# Substitutions in a nanobody against a DUF2283 protein

A tyrosine on an edge of the binding site's strand-rich surface gave this target its most distinctive landmark, an aromatic ring set between two aspartates. The target was a DUF2283 domain-containing protein from unclassified Candidatus Rokubacteria, and the binder was a nanobody. Every structure and binding outcome here was predicted, and nothing was measured.

Target sequence: MEATPVDTVKILEKKERLDWYYDEEADVLYLSLGKPRKAAGVDLSQGVVVRYDEKKKEVVGLTILGIRARLIESLGK

Starting nanobody: QVQLVESGGGLVQAGGSLRLSCAASGFTRPVWRMEWYRQAPGKEREGVAVIRRQGHGTRYADSVKGRFTISRDNAKNTVYLQMNSLKPEDTAVYYCNVNVFENYVDQDEYWGQGTQVTVSA

A model of the two together, with the target as the first chain:
């Protein structure tokens, strides 16, 4: 029973600039670590998607779906 | 279909100026990050300038800072590189690089075919 070692998934292994982009028409916030790279999306539920470079085993960013809509709904409680 | 069309390269004397353009078309979502790279003969491709649609603005390689200016026209979906005080060491093929999210989970990177810049002494 062997699990993937947790320390093989790299997060912030290099000091990279944090870039962001909000697509207002789609209501999606993209957060990127360093130069954008081809990556796979890993759904963490609640509108949060991790963008993951499977070859290098690195987290390269986050995508937050419906960030404005979710905030408005939460504030109206 | 995605197209990147670079233009504006050519032969110029040292101390001169050129303006490169890269027109991007065929994208269904806004292009959020546009960059210029260059590759001189026998050297690796290197980043020259970055411009973002929102947020931090621009960033430059140390070797061109103060001489080159990147800008974009969102209405034309076009990025520019104004190159002033050109030096022979700026001689290279200049490439446009574009990043876009066509879906929420995958990002796509596109490269232009390049435009030659030659700076004579």
């Amino acid at each position: 029973m062997e699990a993937t070692p947790v320390d093989t998934v790299k997060i912030l292994e290099k000091k990279e600039r944090l870039d962001w982009y909000y697509d207002e028409e789609a209501d999606v916030l993209y957060l990127s670590l360093g130069k954008p790279r081809k990556a796979a999306g890993v759904d963490l539920s609640q509108g949060v998607v991790v963008r993951y470079d499977e070859k290098k085993k690195e987290v390269v960013g986050l995508t937050i779906l419906g960030i404005r809509a979710r905030l408005i709904e939460s504030l109206g409680k | 279909q995605v197209q990147l069309v670079e233009s504006g390269g050519g032969l110029v004397q040292a101390g001169g100026s050129l303006r490169l353009s890269c027109a991007a078309s065929g994208f269904t979502r806004p292009v959020w990050r546009m960059e210029w790279y260059r590759q001189a003969p026998g050297k690796e491709r290197e980043g020259v300038a970055v411009i973002r649609r929102q947020g931090h603005g621009t960033r430059y390689a140390d070797s061109v800072k103060g001489r080159f200016t990147i800008s974009r026209d969102n209405a034309k979906n076009t990025v520019y590189l104004q190159m002033n005080s050109l030096k022979p060491e700026d001689t290279a093929v200049y490439y446009c690089n574009v990043n876009v999210f066509e879906n929420y989970v995958d990002q796509d990177e596109y490269w232009g075919q390049g435009t030659q810049v030659t700076v004579s002494a």

Numbering is sequential along each chain, not by an antibody scheme. Each variant was compared with the parent sequence, the best design up to that point.

## Q54K

With Q54K present, the binder's predicted hold on the target loosened. Gln54 in CDR2 had rested against target Trp20, Tyr21 and Tyr22 and hydrogen-bonded to the Tyr22 backbone. The variant could not be placed reliably, perhaps because lysine cannot reproduce an amide's bonding geometry.

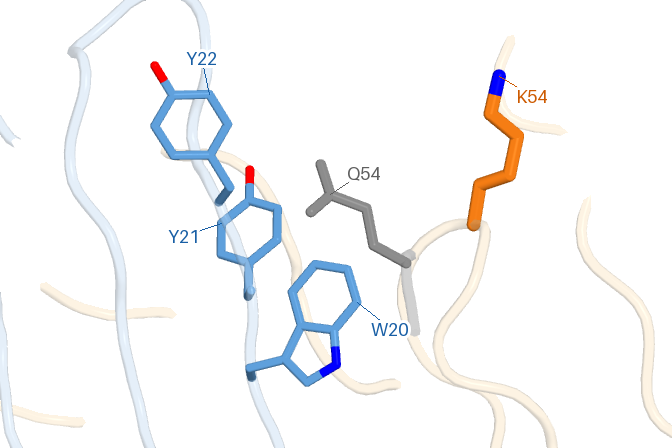
Q54K, overlaid on the parent's pose, with the old side chain gray, the new one orange and target Trp20, Tyr21 and Tyr22 blue. These views use one predicted model apiece and draw its polar contacts as dashes; only those that persist from model to model count as bonds in the text.

## D106S

D106S rendered the binder neither more nor less potent in the prediction. Asp106 in CDR3 only grazed target Ala39 and Gly41, and serine still grazed Ala39, so little seemed to depend on this charge. The parent was kept.

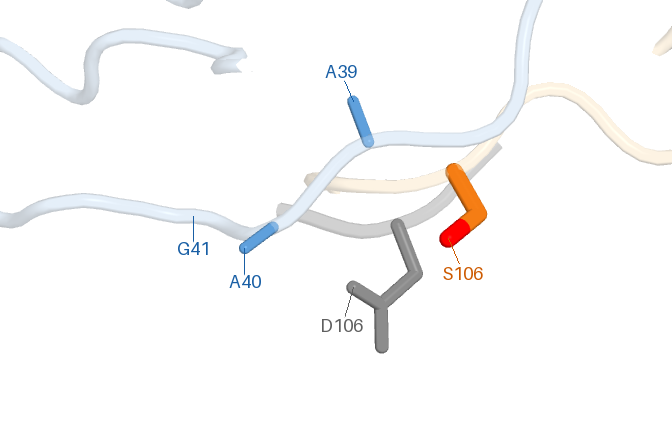
D106S beside target Ala39, Ala40 and Gly41.

## E109K

The model suggested that E109K hindered recognition of the target. Glu109 in CDR3 had lightly touched target Lys35, and the variant found no dependable binding position. Reversing the charge may have turned attraction into repulsion.

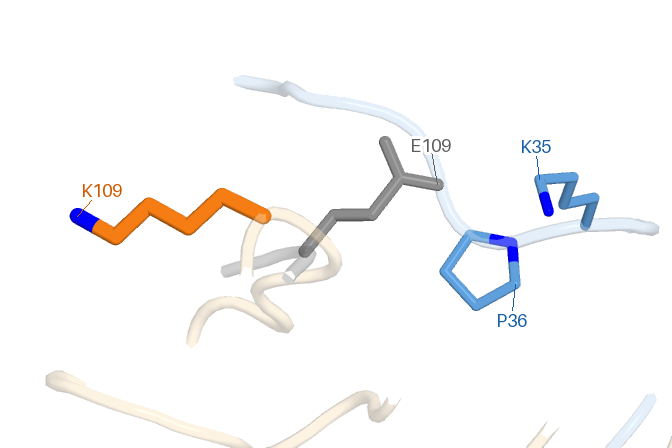
E109K near target Lys35 and Pro36.

## P30T, N99S and F101R

When P30T, N99S and F101R were introduced, predicted binding became far looser. Binder Pro30 in CDR1 and Asn99 in CDR3 had made only glancing contacts, but Phe101 had lain against target Tyr30 and Arg51. No convincing complex emerged. Putting arginine beside arginine was a plausible cause, though it was not tested alone.

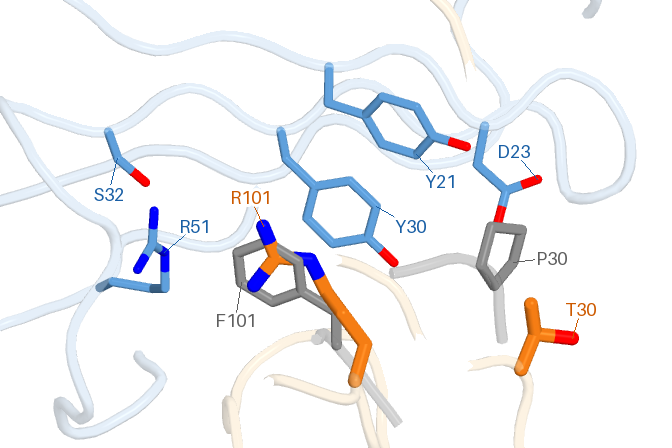
F101R and P30T with target Tyr21, Asp23, Tyr30, Ser32 and Arg51.

## Q54W, G55W, Y104V and Q107V

Introducing Q54W, G55W, Y104V and Q107V brought a predicted decline in binding. Two bulky tryptophans entered CDR2 near target Trp20. In CDR3, short valines replaced Tyr104, which had covered target Val28 and Leu65, and Gln107, which had met target Pro36. The variant's placement was uncertain, and either crowding or lost reach could have contributed.

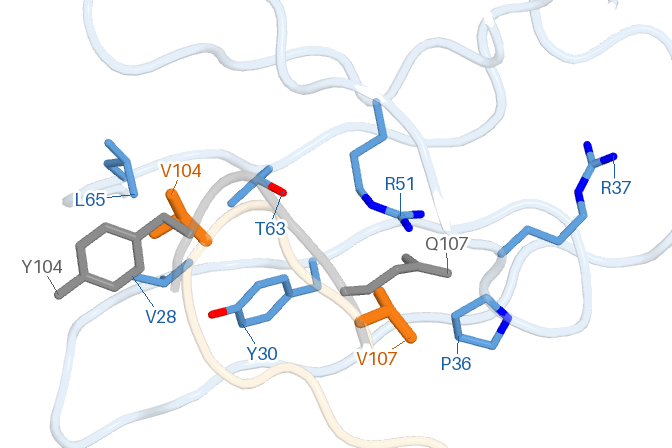
Y104V and Q107V with target Val28, Pro36, Thr63 and Leu65.

## R53F, G55I and N103Q

With R53F, G55I and N103Q, the modelled grip weakened greatly. Binder Arg53 had leaned on target Tyr21, while Gly55 and Asn103 had just brushed target Trp20 and Tyr30, respectively. No reliable arrangement remained to show which substitution mattered, although replacing glycine can strain a tight turn.

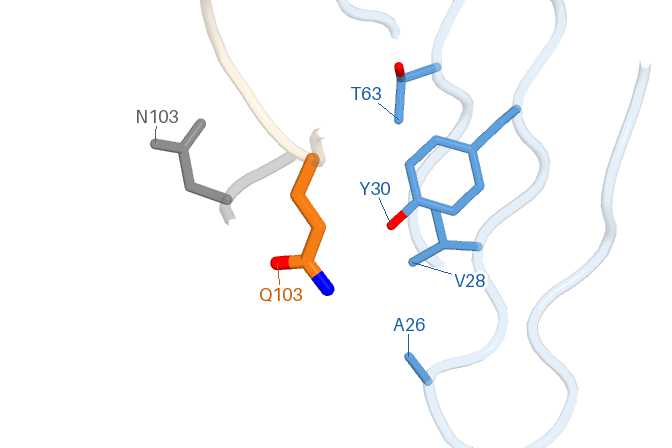
N103Q near target Ala26, Val28, Tyr30 and Thr63.

## R52H

R52H left predicted potency about the same. Arg52 in CDR2 had formed a salt bridge with target Asp19, and histidine offered a hydrogen bond instead. Binder Arg59 gained its own salt bridge to Asp19, which may have compensated. The starting design remained the parent.

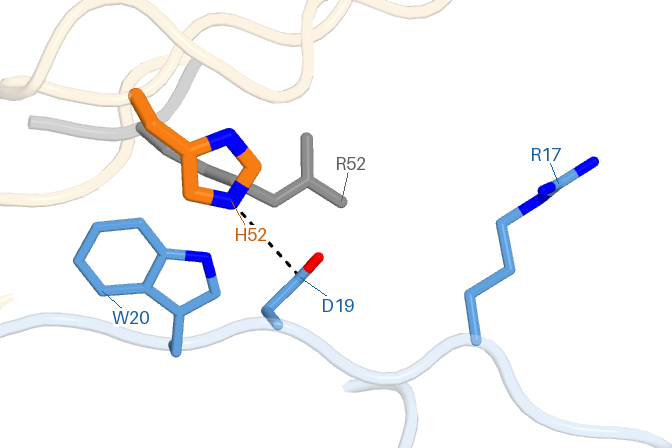
R52H with target Arg17, Asp19 and Trp20.

## R52P, N99Q and Y104L

The model suggested that R52P, N99Q and Y104L together enhanced recognition. Pro52 made no lasting target contact, and binder Arg59 again paired with target Asp19. The longer Gln99 settled against target Pro36. Leu104 kept the backbone hydrogen bond to target Thr63 and added packing against it while still covering Val28 and Leu65, as suits an aliphatic side chain on a greasy patch.

Binder Phe101 also reached target Tyr21. No single substitution could be credited, and all three entered the parent sequence.

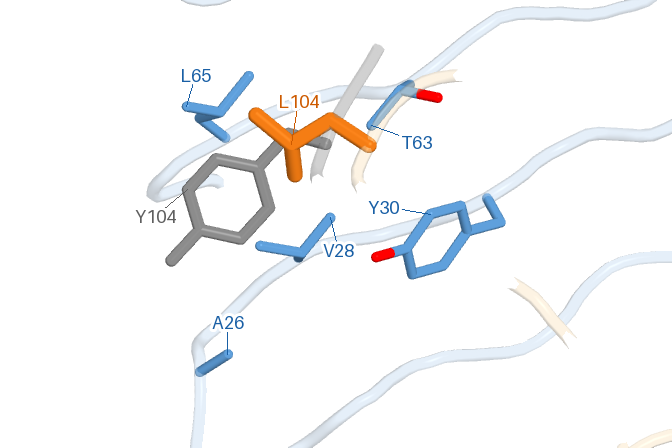
Y104L among target Val28, Tyr30, Thr63 and Leu65.

## F101I

Once F101I was introduced, much looser binding was predicted. The phenylalanine in CDR3 had spanned target Tyr21, Tyr30 and Arg51, and with isoleucine no trustworthy complex formed. Hydrophobicity alone appeared insufficient, since a branched chain cannot present a flat face to aromatic and guanidinium groups.

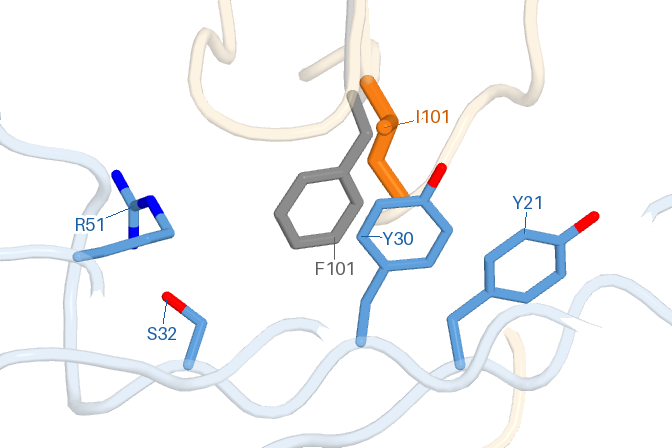
F101I with target Tyr21, Tyr30, Ser32 and Arg51.

## P30L, G55L and V105I

Introducing P30L, G55L and V105I gave a steep drop in predicted binding. Binder Val105 had sat against target Ala40, Gly41 and Arg51, while Pro30 and Gly55 had skimmed target Tyr21 and Trp20. All three replacements added bulk, which may not have fitted, but the variant's position was too uncertain to tell.

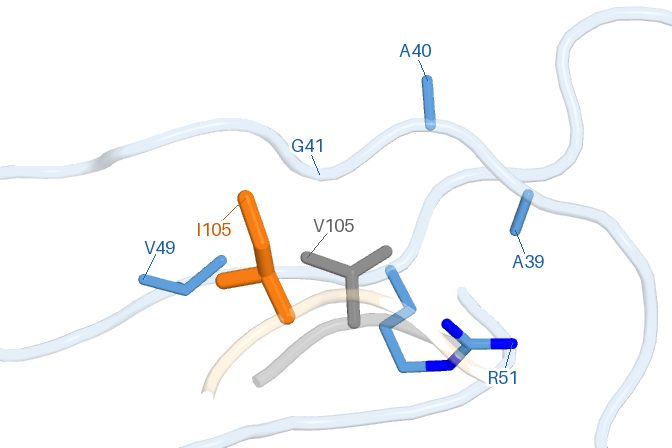
V105I near target Ala40, Gly41, Val49 and Arg51.

## Q107E

With Q107E present, the predicted hold tightened. Glutamate in CDR3 preserved glutamine's hydrogen bond to target Ser32 and its contact with Pro36, and added a salt bridge to Arg51. A nearly identical shape carrying a complementary charge probably explained the gain. Binder Tyr37 also formed a hydrogen bond to target Lys35. This variant became the parent.

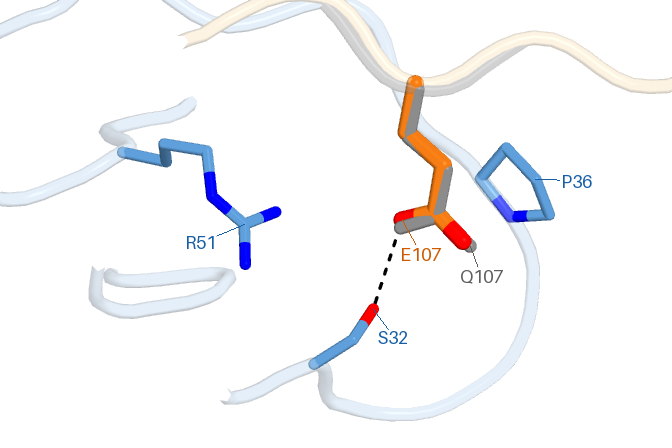
Q107E with target Ser32, Pro36 and Arg51.

## L104Y, D106N and E107Q

L104Y, D106N and E107Q rendered the binder far less potent in the model. Binder Gln107 reduced the salt bridge with target Arg51 to a hydrogen bond and lost the bond to Ser32. Tyr104 traded side-chain packing on target Thr63 for Tyr30, and Asn106 still only grazed Ala39. The two reversions were the likelier causes, as both undid parts of earlier gains.

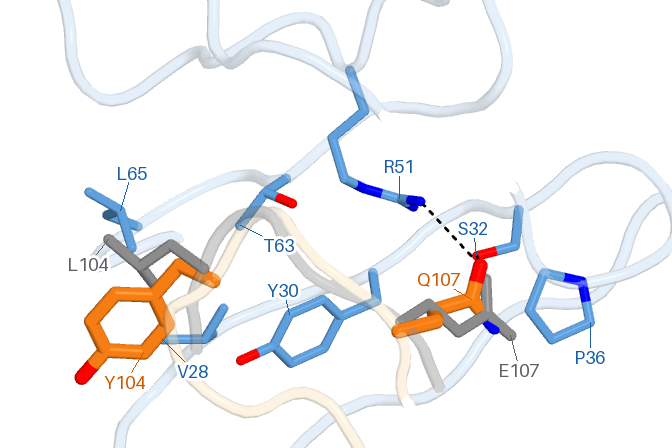
L104Y and E107Q with target Tyr30, Ser32, Arg51, Thr63 and Leu65.

## R53K, Q54M, Q99V and L104Q

The model suggested that R53K, Q54M, Q99V and L104Q severely hindered recognition. The binder lost the amide that had bonded to the target's Tyr22 backbone, shortened the side chain touching target Pro36, and brought a polar group to the Val28 and Leu65 patch. Any of these might have hurt, and no credible complex was available to separate them.

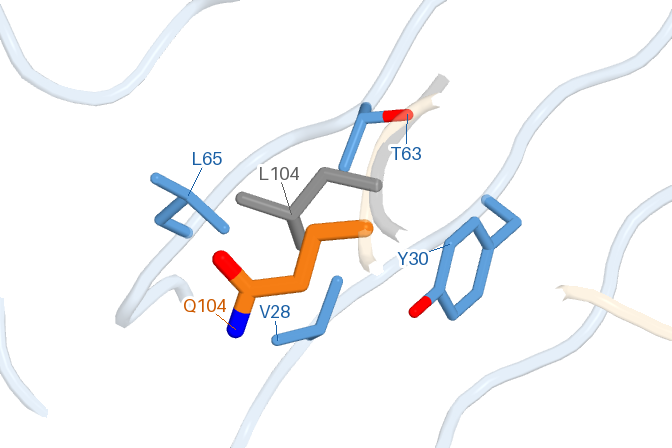
L104Q near target Val28, Tyr30, Thr63 and Leu65.

## P30E, R53T, Q99G and D108E

After P30E, R53T, Q99G and D108E were introduced, modelled binding was much looser. Binder Glu30 gained a hydrogen bond to target Tyr21, but Thr53 no longer reached that ring, and neither Gly99 nor Glu108 held on to target Pro36. The salt bridge from binder Glu107 to target Arg51 also disappeared. One new bond apparently could not offset these losses.

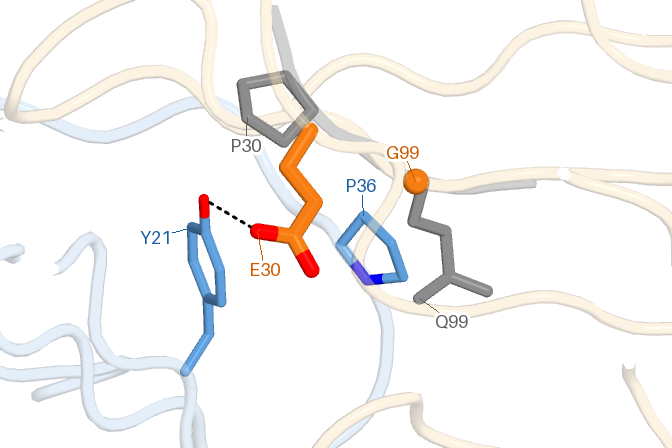
P30E and Q99G with target Tyr21 and Pro36.

## P30A, R53Y, Q54K and F101Y

Introducing P30A, R53Y, Q54K and F101Y produced a large predicted decline. All four original binder residues had touched target Tyr21, and the variant could not be positioned with confidence. Because Q54K had been unfavorable alone, this did not establish whether position 101 could accept a hydroxyl group.

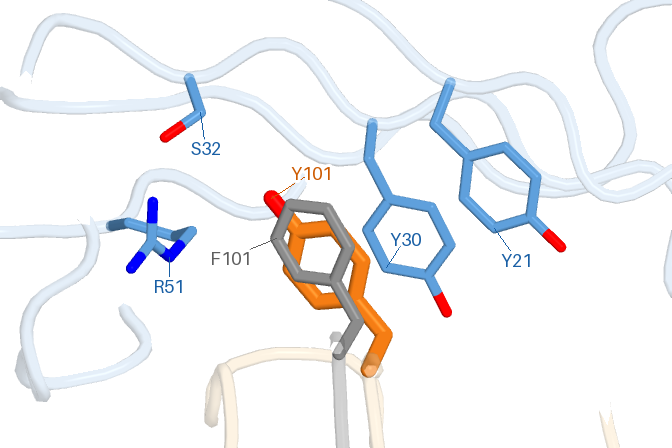
F101Y with target Tyr21, Tyr30, Ser32 and Arg51.

## V50S, N103D, L104I and D106N

With V50S, N103D, L104I and D106N, the predicted hold tightened. Ser50 in CDR2 hydrogen-bonded to target Arg17, where valine had made no persistent contact. Ile104 kept the backbone bond to target Thr63 and packed against Thr63 and Leu65, though no longer Val28. Binder Asp103 and Asn106 stayed peripheral. The serine's new bond was a plausible contributor, but it was not isolated. All four substitutions were kept.

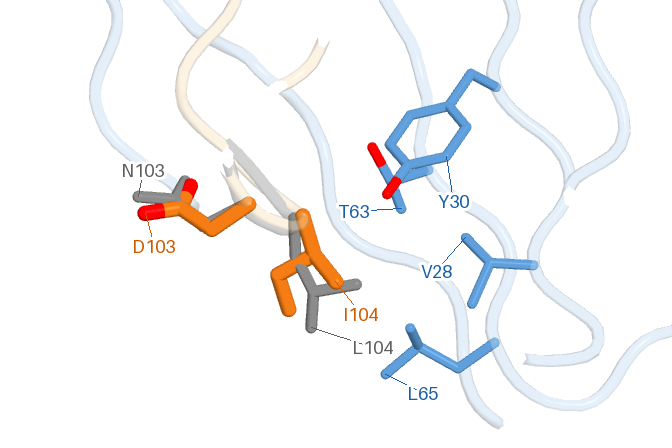
L104I and N103D with target Val28, Tyr30, Thr63 and Leu65.

## The resulting design

That last variant was the best overall, carrying V50S, R52P, N99Q, N103D, Y104I, D106N and Q107E. It was predicted to bind far better than the starting nanobody, although its interface was modelled with only moderate confidence.

Final nanobody: QVQLVESGGGLVQAGGSLRLSCAASGFTRPVWRMEWYRQAPGKEREGVASIPRQGHGTRYADSVKGRFTISRDNAKNTVYLQMNSLKPEDTAVYYCNVQVFEDIVNEDEYWGQGTQVTVSA

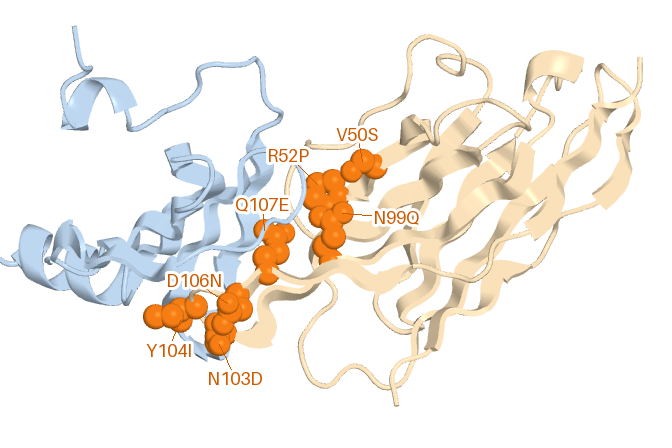
The final complex, with the target pale blue, the binder pale orange and side chains that differ from the start as orange spheres.

## What the target wanted from a binder

The predictions favored a phenylalanine at binder position 101, against target Tyr21, Tyr30 and Arg51, and a glutamine at 54, bonded to the target's Tyr22 backbone. Glutamate outperformed glutamine at 107, although its salt bridge to target Arg51 was not evident in the final model. The favored combinations also had leucine or isoleucine at 104 over target Thr63 and Leu65, and glutamine at 99 against target Pro36.

Complementary polar groups completed the modelled interface. Binder Arg33 and Arg59 paired with target Asp19, binder Arg29 with target Asp23, and binder Glu35 and Ser50 with target Arg17. Positions 52 and 106 appeared tolerant.

The predictions argued against lysine at 54 or 109 and against removing the ring at 101. Every variant that replaced Pro30, Arg53 or Gly55 also fared worse, but those substitutions always came with others, so their individual costs remained unknown.